# Mutating a nanobody against a FrmR family regulator

The surface this nanobody covers is a helical patch of leucine, methionine, valine and alanine side chains, bordered by charged residues. It belongs to a DNA-binding FrmR family transcriptional regulator from Alphaproteobacteria.

Target sequence: MTRGTLVDGRVCLARTDAERAPLVRRLGRIEGQVRGLRAMVEADRHCLDEIQQIRAATAALREVGLLIIDQHVAAGLRLAARDPDREAVMADLLRVLRAAMAEAG

Starting nanobody: QVKLEESGGGLVQAGRSLRLSCAASEHLSSFLVMGWFRQAPGKERESVAVITIPFGSTSYADSVKGRFTISRDNAKKTLYLQMNSLKPEDTAVYYCAAMPDDDKPSLSWGQGTQVTVSS

Structure prediction before any mutation:
Amino acid sequence: MTRGTLVDGRVCLARTDAERAPLVRRLGRIEGQVRGLRAMVEADRHCLDEIQQIRAATAALREVGLLIIDQHVAAGLRLAARDPDREAVMADLLRVLRAAMAEAG
Amino acid sequence: QVKLEESGGGLVQAGRSLRLSCAASEHLSSFLVMGWFRQAPGKERESVAVITIPFGSTSYADSVKGRFTISRDNAKKTLYLQMNSLKPEDTAVYYCAAMPDDDKPSLSWGQGTQVTVSS
């Protein structure tokens, strides 16, 4: 399971290989999507084809972002449950979730 | 000031199901995270299921994946935990927790409800 430690007021994650691998695989697929977009631009493909590739890559990145947030929240809550008076952990979770809400809005 | 009240615990045979409820004193949109935790005698309190309120995304402890489902009813200001295929290892006091979206980050806890799973 992902372990969290508090470093300079921020929760820092230590992922297991099993937790890390899906993120890295998804990012690898997104790298391919961006390379495909670059090739489309080099070939002067129709604007709508290029825009649809951008939309696909953006959606894929958002899914990765939600997984990162979910792992962070789970790790942070495990820390807070064992030490419920840890204000720095809760402040970090608040900052992360508020930042994620601002990006989604 | 936030009040959380758990209900639905009890004694149940292994293999059966139970649904826990957590009634909140405020609309659920006032929270960033809600979740269920449990503590068995002599053990540390552990996270069971968590939901991010703005996104609706969920995460579960490995020991309950596929058996437990967290959900909510905004109109009733209630968080649920559907617990299927219960095992004796699930025996614990179950707590509802919520993180308000305010400038003083904290985790509000309910009083807990006992779940006992017999063989």

Residues are numbered sequentially along each chain, not by an antibody scheme. The binder meets the target with its three variable loops, CDR1, CDR2 and CDR3, and with part of its framework. Every structure and binding effect described here is predicted by computation rather than measured. Each mutant is made from the best design so far and compared with it.

## 1. Positions 50 and 106

This mutant has isoleucine in place of Val50 in CDR2 and glycine in place of Ser106 in CDR3. Val50 rests against target Leu77, while Ser106 only grazes target Met90. With these mutations, the binder's predicted hold on the target loosens.

No reliable bound structure emerges. Crowding by isoleucine or added flexibility from glycine could be responsible, and neither is kept.

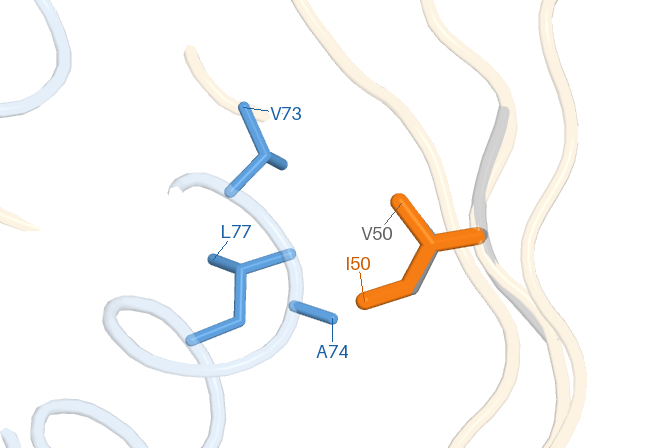
Isoleucine (orange) in place of Val50 (gray), overlaid on the earlier pose beside target Val73, Ala74 and Leu77 (blue). These views use one predicted model apiece and draw its polar contacts as dashes; a bond that most other predictions lack is treated as absent in the text.

## 2. Positions 101 and 105

CDR3 receives glutamate in place of Asp101 and alanine in place of Pro105. Asp101 forms a salt bridge with target Arg98, and Pro105 lies against target Met90, Ala91 and Leu94. For this pair, binding is expected to fall sharply.

The binder's placement becomes uncertain. Alanine may sacrifice proline's packing and rigidity, but its effect cannot be separated from that of glutamate. Both are dropped.

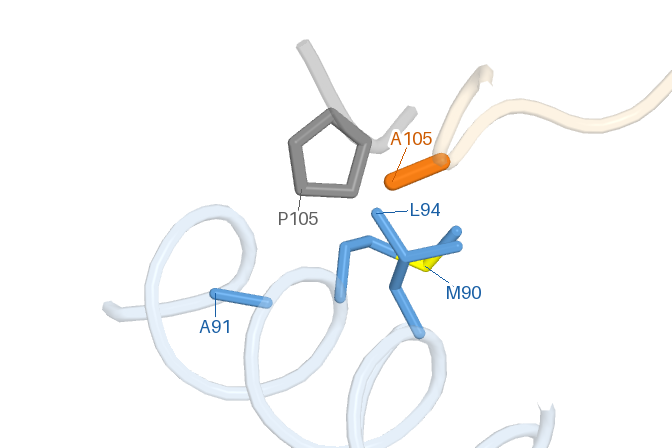
Alanine in place of Pro105, with target Met90, Ala91 and Leu94.

## 3. Position 106

Valine in place of Ser106 alters a residue at the fringe of the interface, near target Met90. In its presence, predicted binding appears diminished.

There is no dependable structure to inspect, and serine's faint contact does not explain the loss. Serine stays.

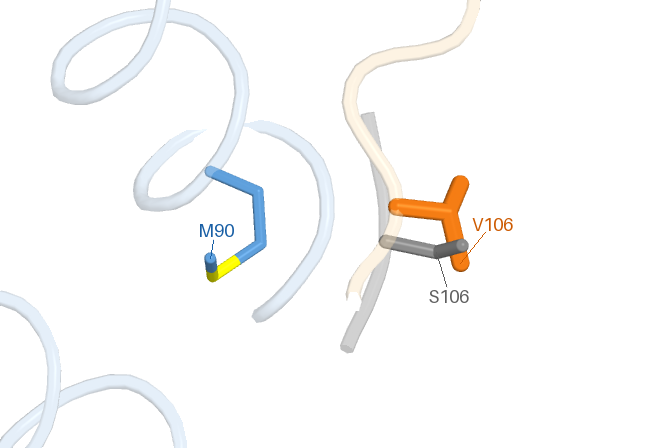
Valine in place of Ser106, beside target Met90.

## 4. Position 55

Leucine in place of Phe55 removes a CDR2 ring that sits against target Leu66, Ala100 and Met101. The mutation is worth a look because it impairs predicted binding.

Leucine's contacts cannot be assigned with confidence. Although also hydrophobic, it may be too small to span this patch, and Phe55 is retained.

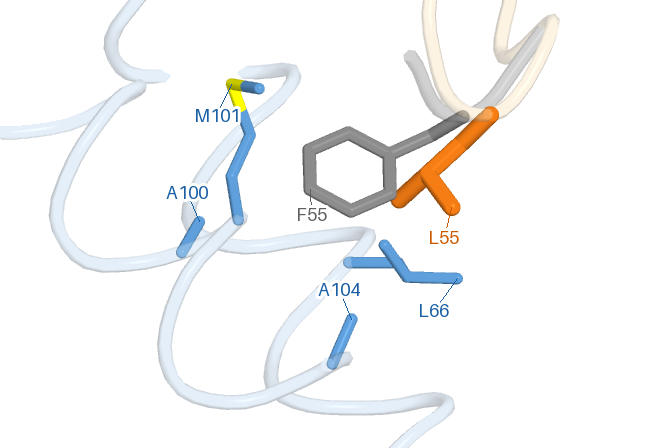
Leucine in place of Phe55, overlaid on the earlier pose with target Leu66, Ala100, Met101 and Ala104.

## 5. Position 52

Histidine in place of Thr52 enlarges a CDR2 residue that lightly brushes target Asp70, Val73 and Leu97. The mutant is modelled as a severely compromised binder.

No convincing complex is found. A rigid ring plausibly needs more room than this site offers, so the starting design remains the best so far.

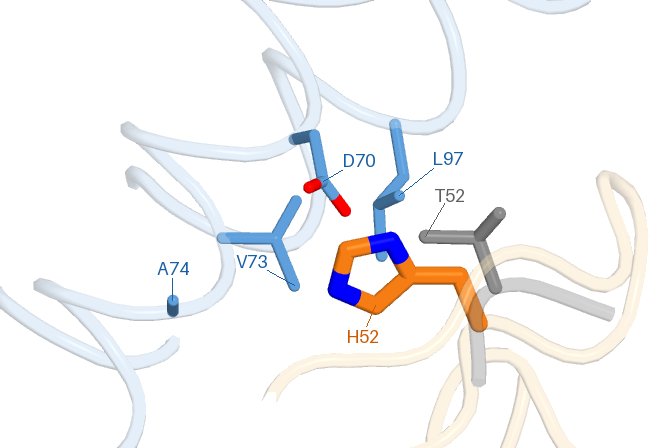
Histidine in place of Thr52, with target Asp70, Val73, Ala74 and Leu97.

## 6. Position 102

Serine in place of Asp102 changes the middle of three consecutive aspartates in CDR3. Asp102 makes a backbone hydrogen bond to target Arg98. With serine, the predicted hold tightens.

Ser102 only skims target Leu94 and Arg98, so direct contacts do not explain the gain. Less charge repulsion within the loop is one possibility. Ser102 is carried forward.

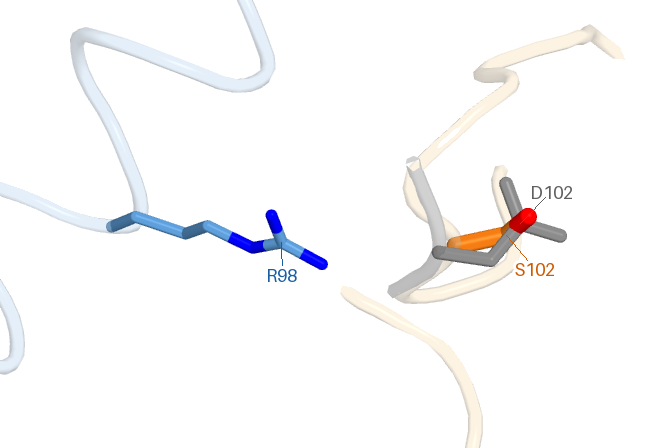
Serine in place of Asp102, beside target Arg98.

## 7. Position 57

Arginine in place of Ser57 lengthens a CDR2 residue that hydrogen-bonds to target Asp70. For this mutation, binding is expected to rise.

Arg57 forms salt bridges with target Glu63 and Asp70 and lies along Leu66 and Asp70. Its long, positively charged side chain probably helps by reaching both acids at once. It joins Ser102 in the best design so far.

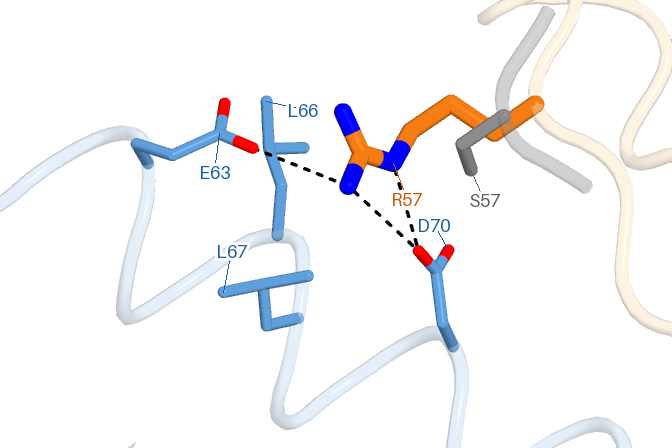
Arginine in place of Ser57, with target Glu63, Leu66, Leu67 and Asp70.

## 8. Position 101

Tyrosine in place of Asp101 exchanges a CDR3 salt-bridge partner of target Arg98 for an aromatic ring. In its presence, computed binding appears diminished.

Tyr101 leans on target Met101, while the binder's Leu32 loses its contact with that methionine. The ring seems to give up a polar interaction merely to take over a neighbour's packing. It is not kept.

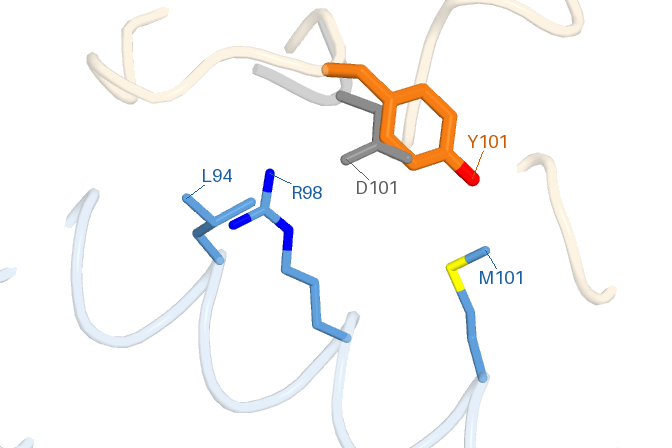
Tyrosine in place of Asp101, with target Leu94, Arg98 and Met101.

## 9. Position 57

Phenylalanine in place of Arg57 removes the CDR2 charge paired with target Glu63 and Asp70. The mutation deserves attention because it greatly impairs predicted binding.

The bound arrangement is unresolved. A nonpolar ring would presumably leave both acids without a partner, and arginine stays.

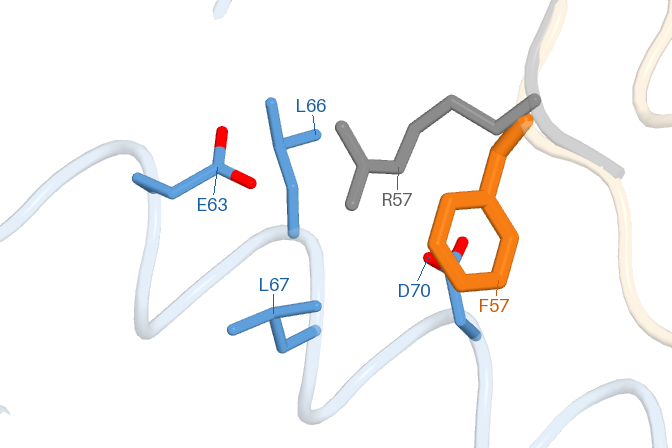
Phenylalanine in place of Arg57, overlaid on the earlier pose with target Glu63, Leu66, Leu67 and Asp70.

## 10. Position 106

Threonine in place of Ser106 adds a methyl group where CDR3 just reaches target Met90. In the prediction, the mutant binds about as well as the best design so far.

Thr106 makes the same faint contact, and framework Trp109 gains one with target Ala81. Since threonine is tolerated and similarly shaped valine is not, the hydroxyl may matter here. Serine is retained.

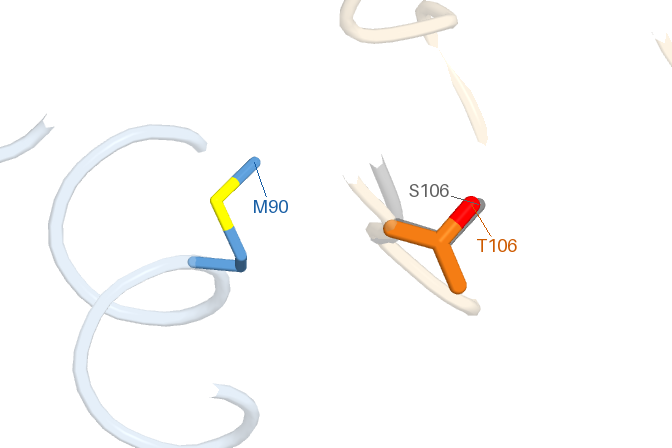
Threonine in place of Ser106, beside target Met90.

## 11. Position 107

Glycine in place of Leu107 deletes a CDR3 side chain nestled against target Leu77 and Met90. With glycine, the predicted hold loosens greatly.

No trustworthy complex results. Lost hydrophobic packing and a more flexible backbone are both likely costs, and Leu107 stays.

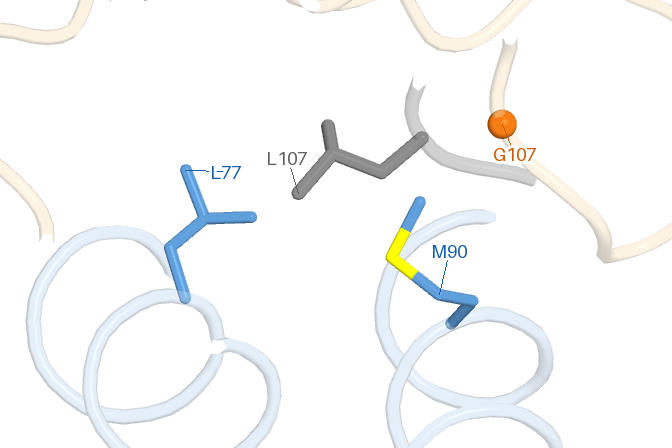
Glycine in place of Leu107, with target Leu77 and Met90.

## 12. Positions 57 and 101

Glutamate in place of Arg57 and arginine in place of Asp101 reverse two binder charges. Arg57 pairs with target Glu63 and Asp70, and Asp101 with target Arg98. For this mutant, binding is expected to fall steeply.

The new contacts are uncertain, but each reversal would bring like charges together. Repulsion at either site could account for the result, and both mutations are discarded.

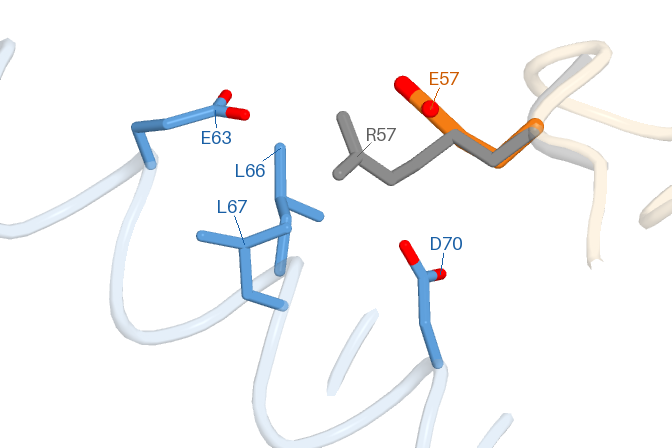
Glutamate in place of Arg57, overlaid on the earlier pose with target Glu63, Leu66, Leu67 and Asp70.

## 13. Position 55

Isoleucine in place of Phe55 puts a branched chain where the CDR2 ring meets target Leu66, Ala100 and Met101. In its presence, modelled binding appears diminished.

Ile55 keeps only Ala100, and the binder's Pro105 loses target Ala91. Binder Val33 gains target Leu77 and Leu97, and binder Trp109 gains target Ala81, but these apparently cannot make up for the ring's reach. Phenylalanine stays.

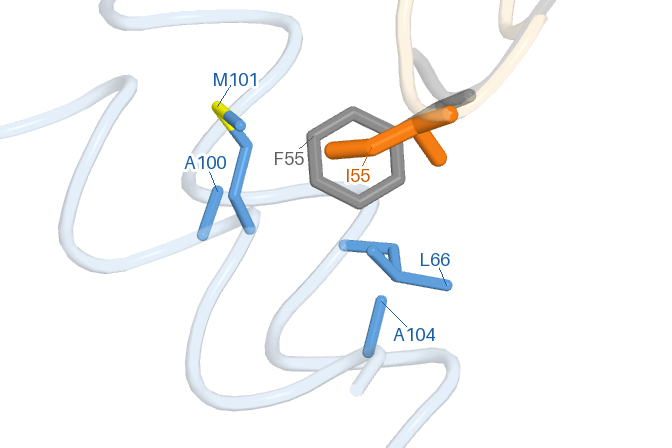
Isoleucine in place of Phe55, with target Leu66, Ala100, Met101 and Ala104.

## 14. Positions 52 and 101

This mutant has isoleucine in place of Thr52 and asparagine in place of Asp101. In the best design so far, Thr52 rests on target Val73 and Asp101 pairs with target Arg98. With both mutations, the predicted hold tightens.

Ile52 keeps the Val73 contact, and Asn101 hydrogen-bonds to Arg98. Binder Val33 and Trp109 gain contacts with target Leu77 and Ala81, respectively. Isoleucine may suit the nonpolar surface while keeping threonine's branching, which histidine lacks, and asparagine preserves a polar link. Neither can be credited alone, and both are carried forward.

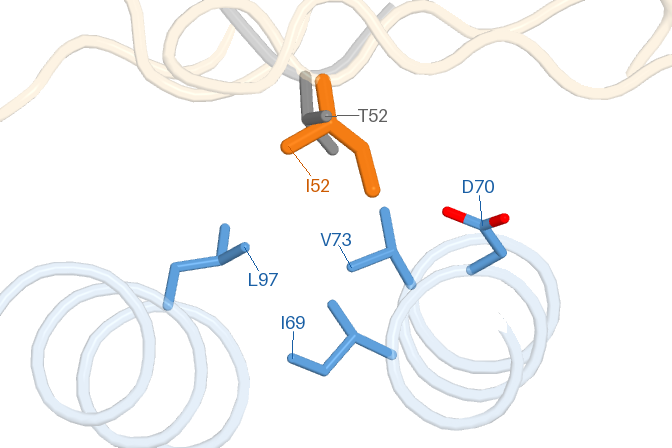
Isoleucine in place of Thr52, with target Ile69, Asp70, Val73 and Leu97.

## 15. Positions 54 and 99

Threonine in place of Pro54 in CDR2 accompanies tyrosine in place of Met99 in CDR3. Pro54 touches target Met101, and Met99 fits against target Met90, Leu93 and Leu94. The mutant is predicted to be a much weaker binder.

Both new residues keep those partners, and Tyr99 adds a hydrogen bond to the backbone of Met90. However, binder Val33 loses target Leu77, and binder Trp109 loses target Ala81. The bulky ring or a less rigid CDR2 may shift how the binder sits. Neither mutation is kept.

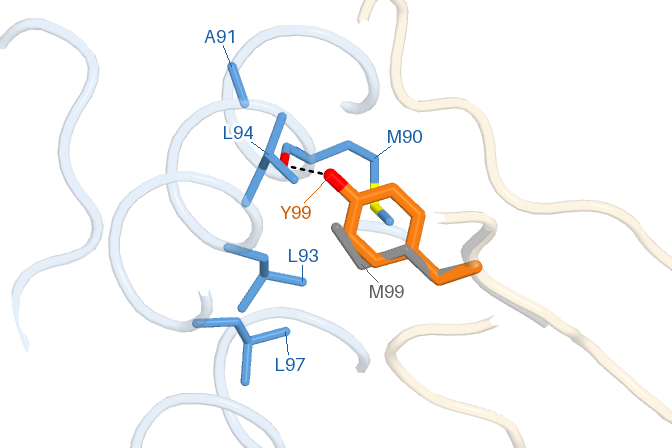
Tyrosine in place of Met99, with target Met90, Ala91, Leu93, Leu94 and Leu97.

## 16. Position 32

Phenylalanine in place of Leu32 enlarges a CDR1 residue lying against target Leu97 and Met101. With it, the predicted hold loosens.

Phe32 additionally reaches target Leu94 and Arg98, and binder Met99 gains target Leu97, but binder Asn101 loses its hydrogen bond to Arg98. The extra packing may come at the price of that polar link. Leucine remains.

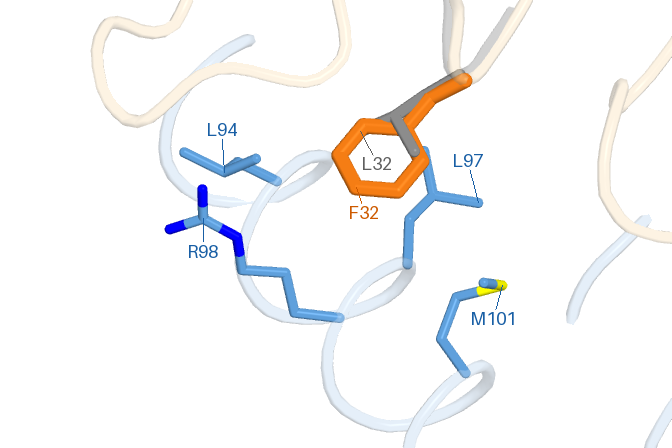
Phenylalanine in place of Leu32, with target Leu94, Leu97, Arg98 and Met101.

## 17. Position 105

Phenylalanine in place of Pro105 changes the CDR3 residue seated on target Met90, Ala91 and Leu94. For this mutation, binding is expected to fall.

Phe105 trades Met90 for target Glu87. Binder Val33 and Trp109 also lose target Leu77 and Ala81, respectively, which suggests that compact, rigid proline helps seat the wider interface. It is retained.

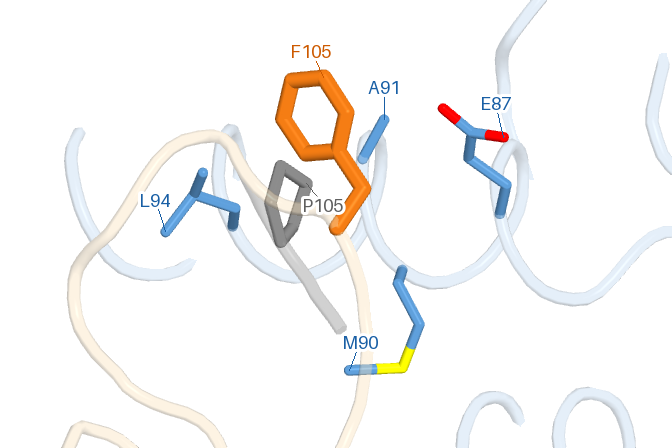
Phenylalanine in place of Pro105, with target Glu87, Met90, Ala91 and Leu94.

## 18. Position 55

Serine in place of Phe55 puts a small polar group where CDR2 covers target Leu66, Ala100 and Met101. In its presence, predicted binding appears diminished.

Ser55 makes no consistent contact. Binder Ile52 gains target Leu97, while binder Val33 loses target Val73. As with leucine and isoleucine, poorer coverage of the patch is the likely cause, and Phe55 stays.

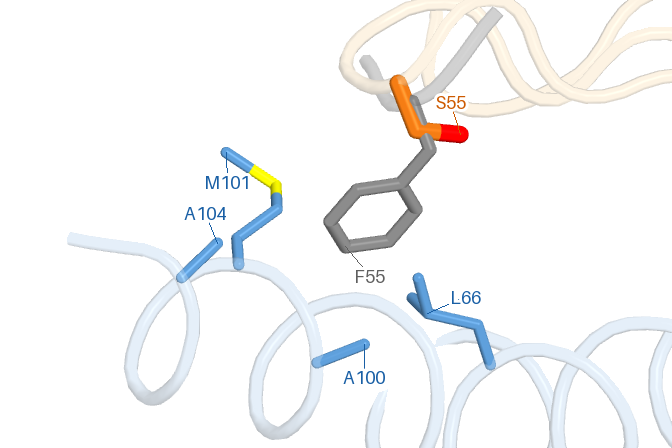
Serine in place of Phe55, with target Leu66, Ala100, Met101 and Ala104.

## 19. Position 57

Tryptophan in place of Arg57 sets a large neutral ring where CDR2 bridges target Glu63 and Asp70. The mutation is instructive because it severely impairs predicted binding.

The binder cannot be placed reliably. As with phenylalanine here, bulk seems no substitute for a flexible, positive side chain. Arginine is kept.

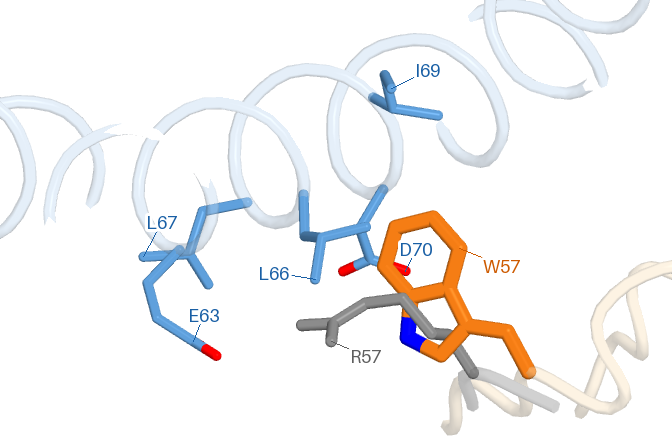
Tryptophan in place of Arg57, with target Glu63, Leu66, Leu67, Ile69 and Asp70.

## The resulting design

The best design overall is mutant 14, which carries Ile52, Arg57, Asn101 and Ser102. Its predicted binding is far better than that of the starting nanobody, although confidence in the modelled interface is only moderate.

Final sequence: QVKLEESGGGLVQAGRSLRLSCAASEHLSSFLVMGWFRQAPGKERESVAVIIIPFGRTSYADSVKGRFTISRDNAKKTLYLQMNSLKPEDTAVYYCAAMPNSDKPSLSWGQGTQVTVSS

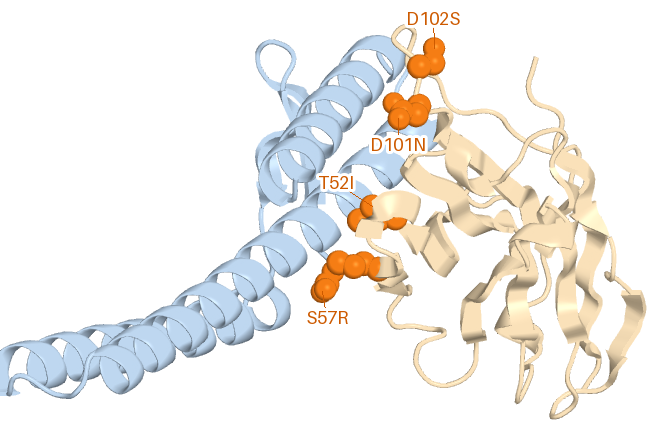
The final complex, with the target pale blue, the binder pale orange and the side chains that differ from the start as orange spheres.

## What this target wants from a binder

The predictions favor a closely fitted hydrophobic core. Binder Phe55 spans target Leu66, Ala100 and Met101, with binder Leu32 and Pro54 also meeting Met101. Binder Met99, Pro105 and Leu107 gather around target Met90. Binder Val33, Phe37, Val50, Ile52 and Trp109 together cover target Val73, Leu77 and Ala81.

Around this core, they favor complementary polar groups: arginine at binder position 57 for target Glu63 and Asp70, and partners such as Asn101 and Asp103 for target Arg98. Framework Glu44 also pairs with target Arg82. Serine is preferred to aspartate at binder position 102, and serine or threonine suits 106. Support for Ile52 and Asn101 applies only to the pair.

The predictions disfavor shrinking Phe55 or Leu107, reversing the charges that face the target's acids and Arg98 together, and introducing the aromatic rings tried at binder positions 32, 52, 57, 101 and 105. A larger side chain can touch more of this target and still lower predicted binding, so each new contact must be weighed against those lost elsewhere.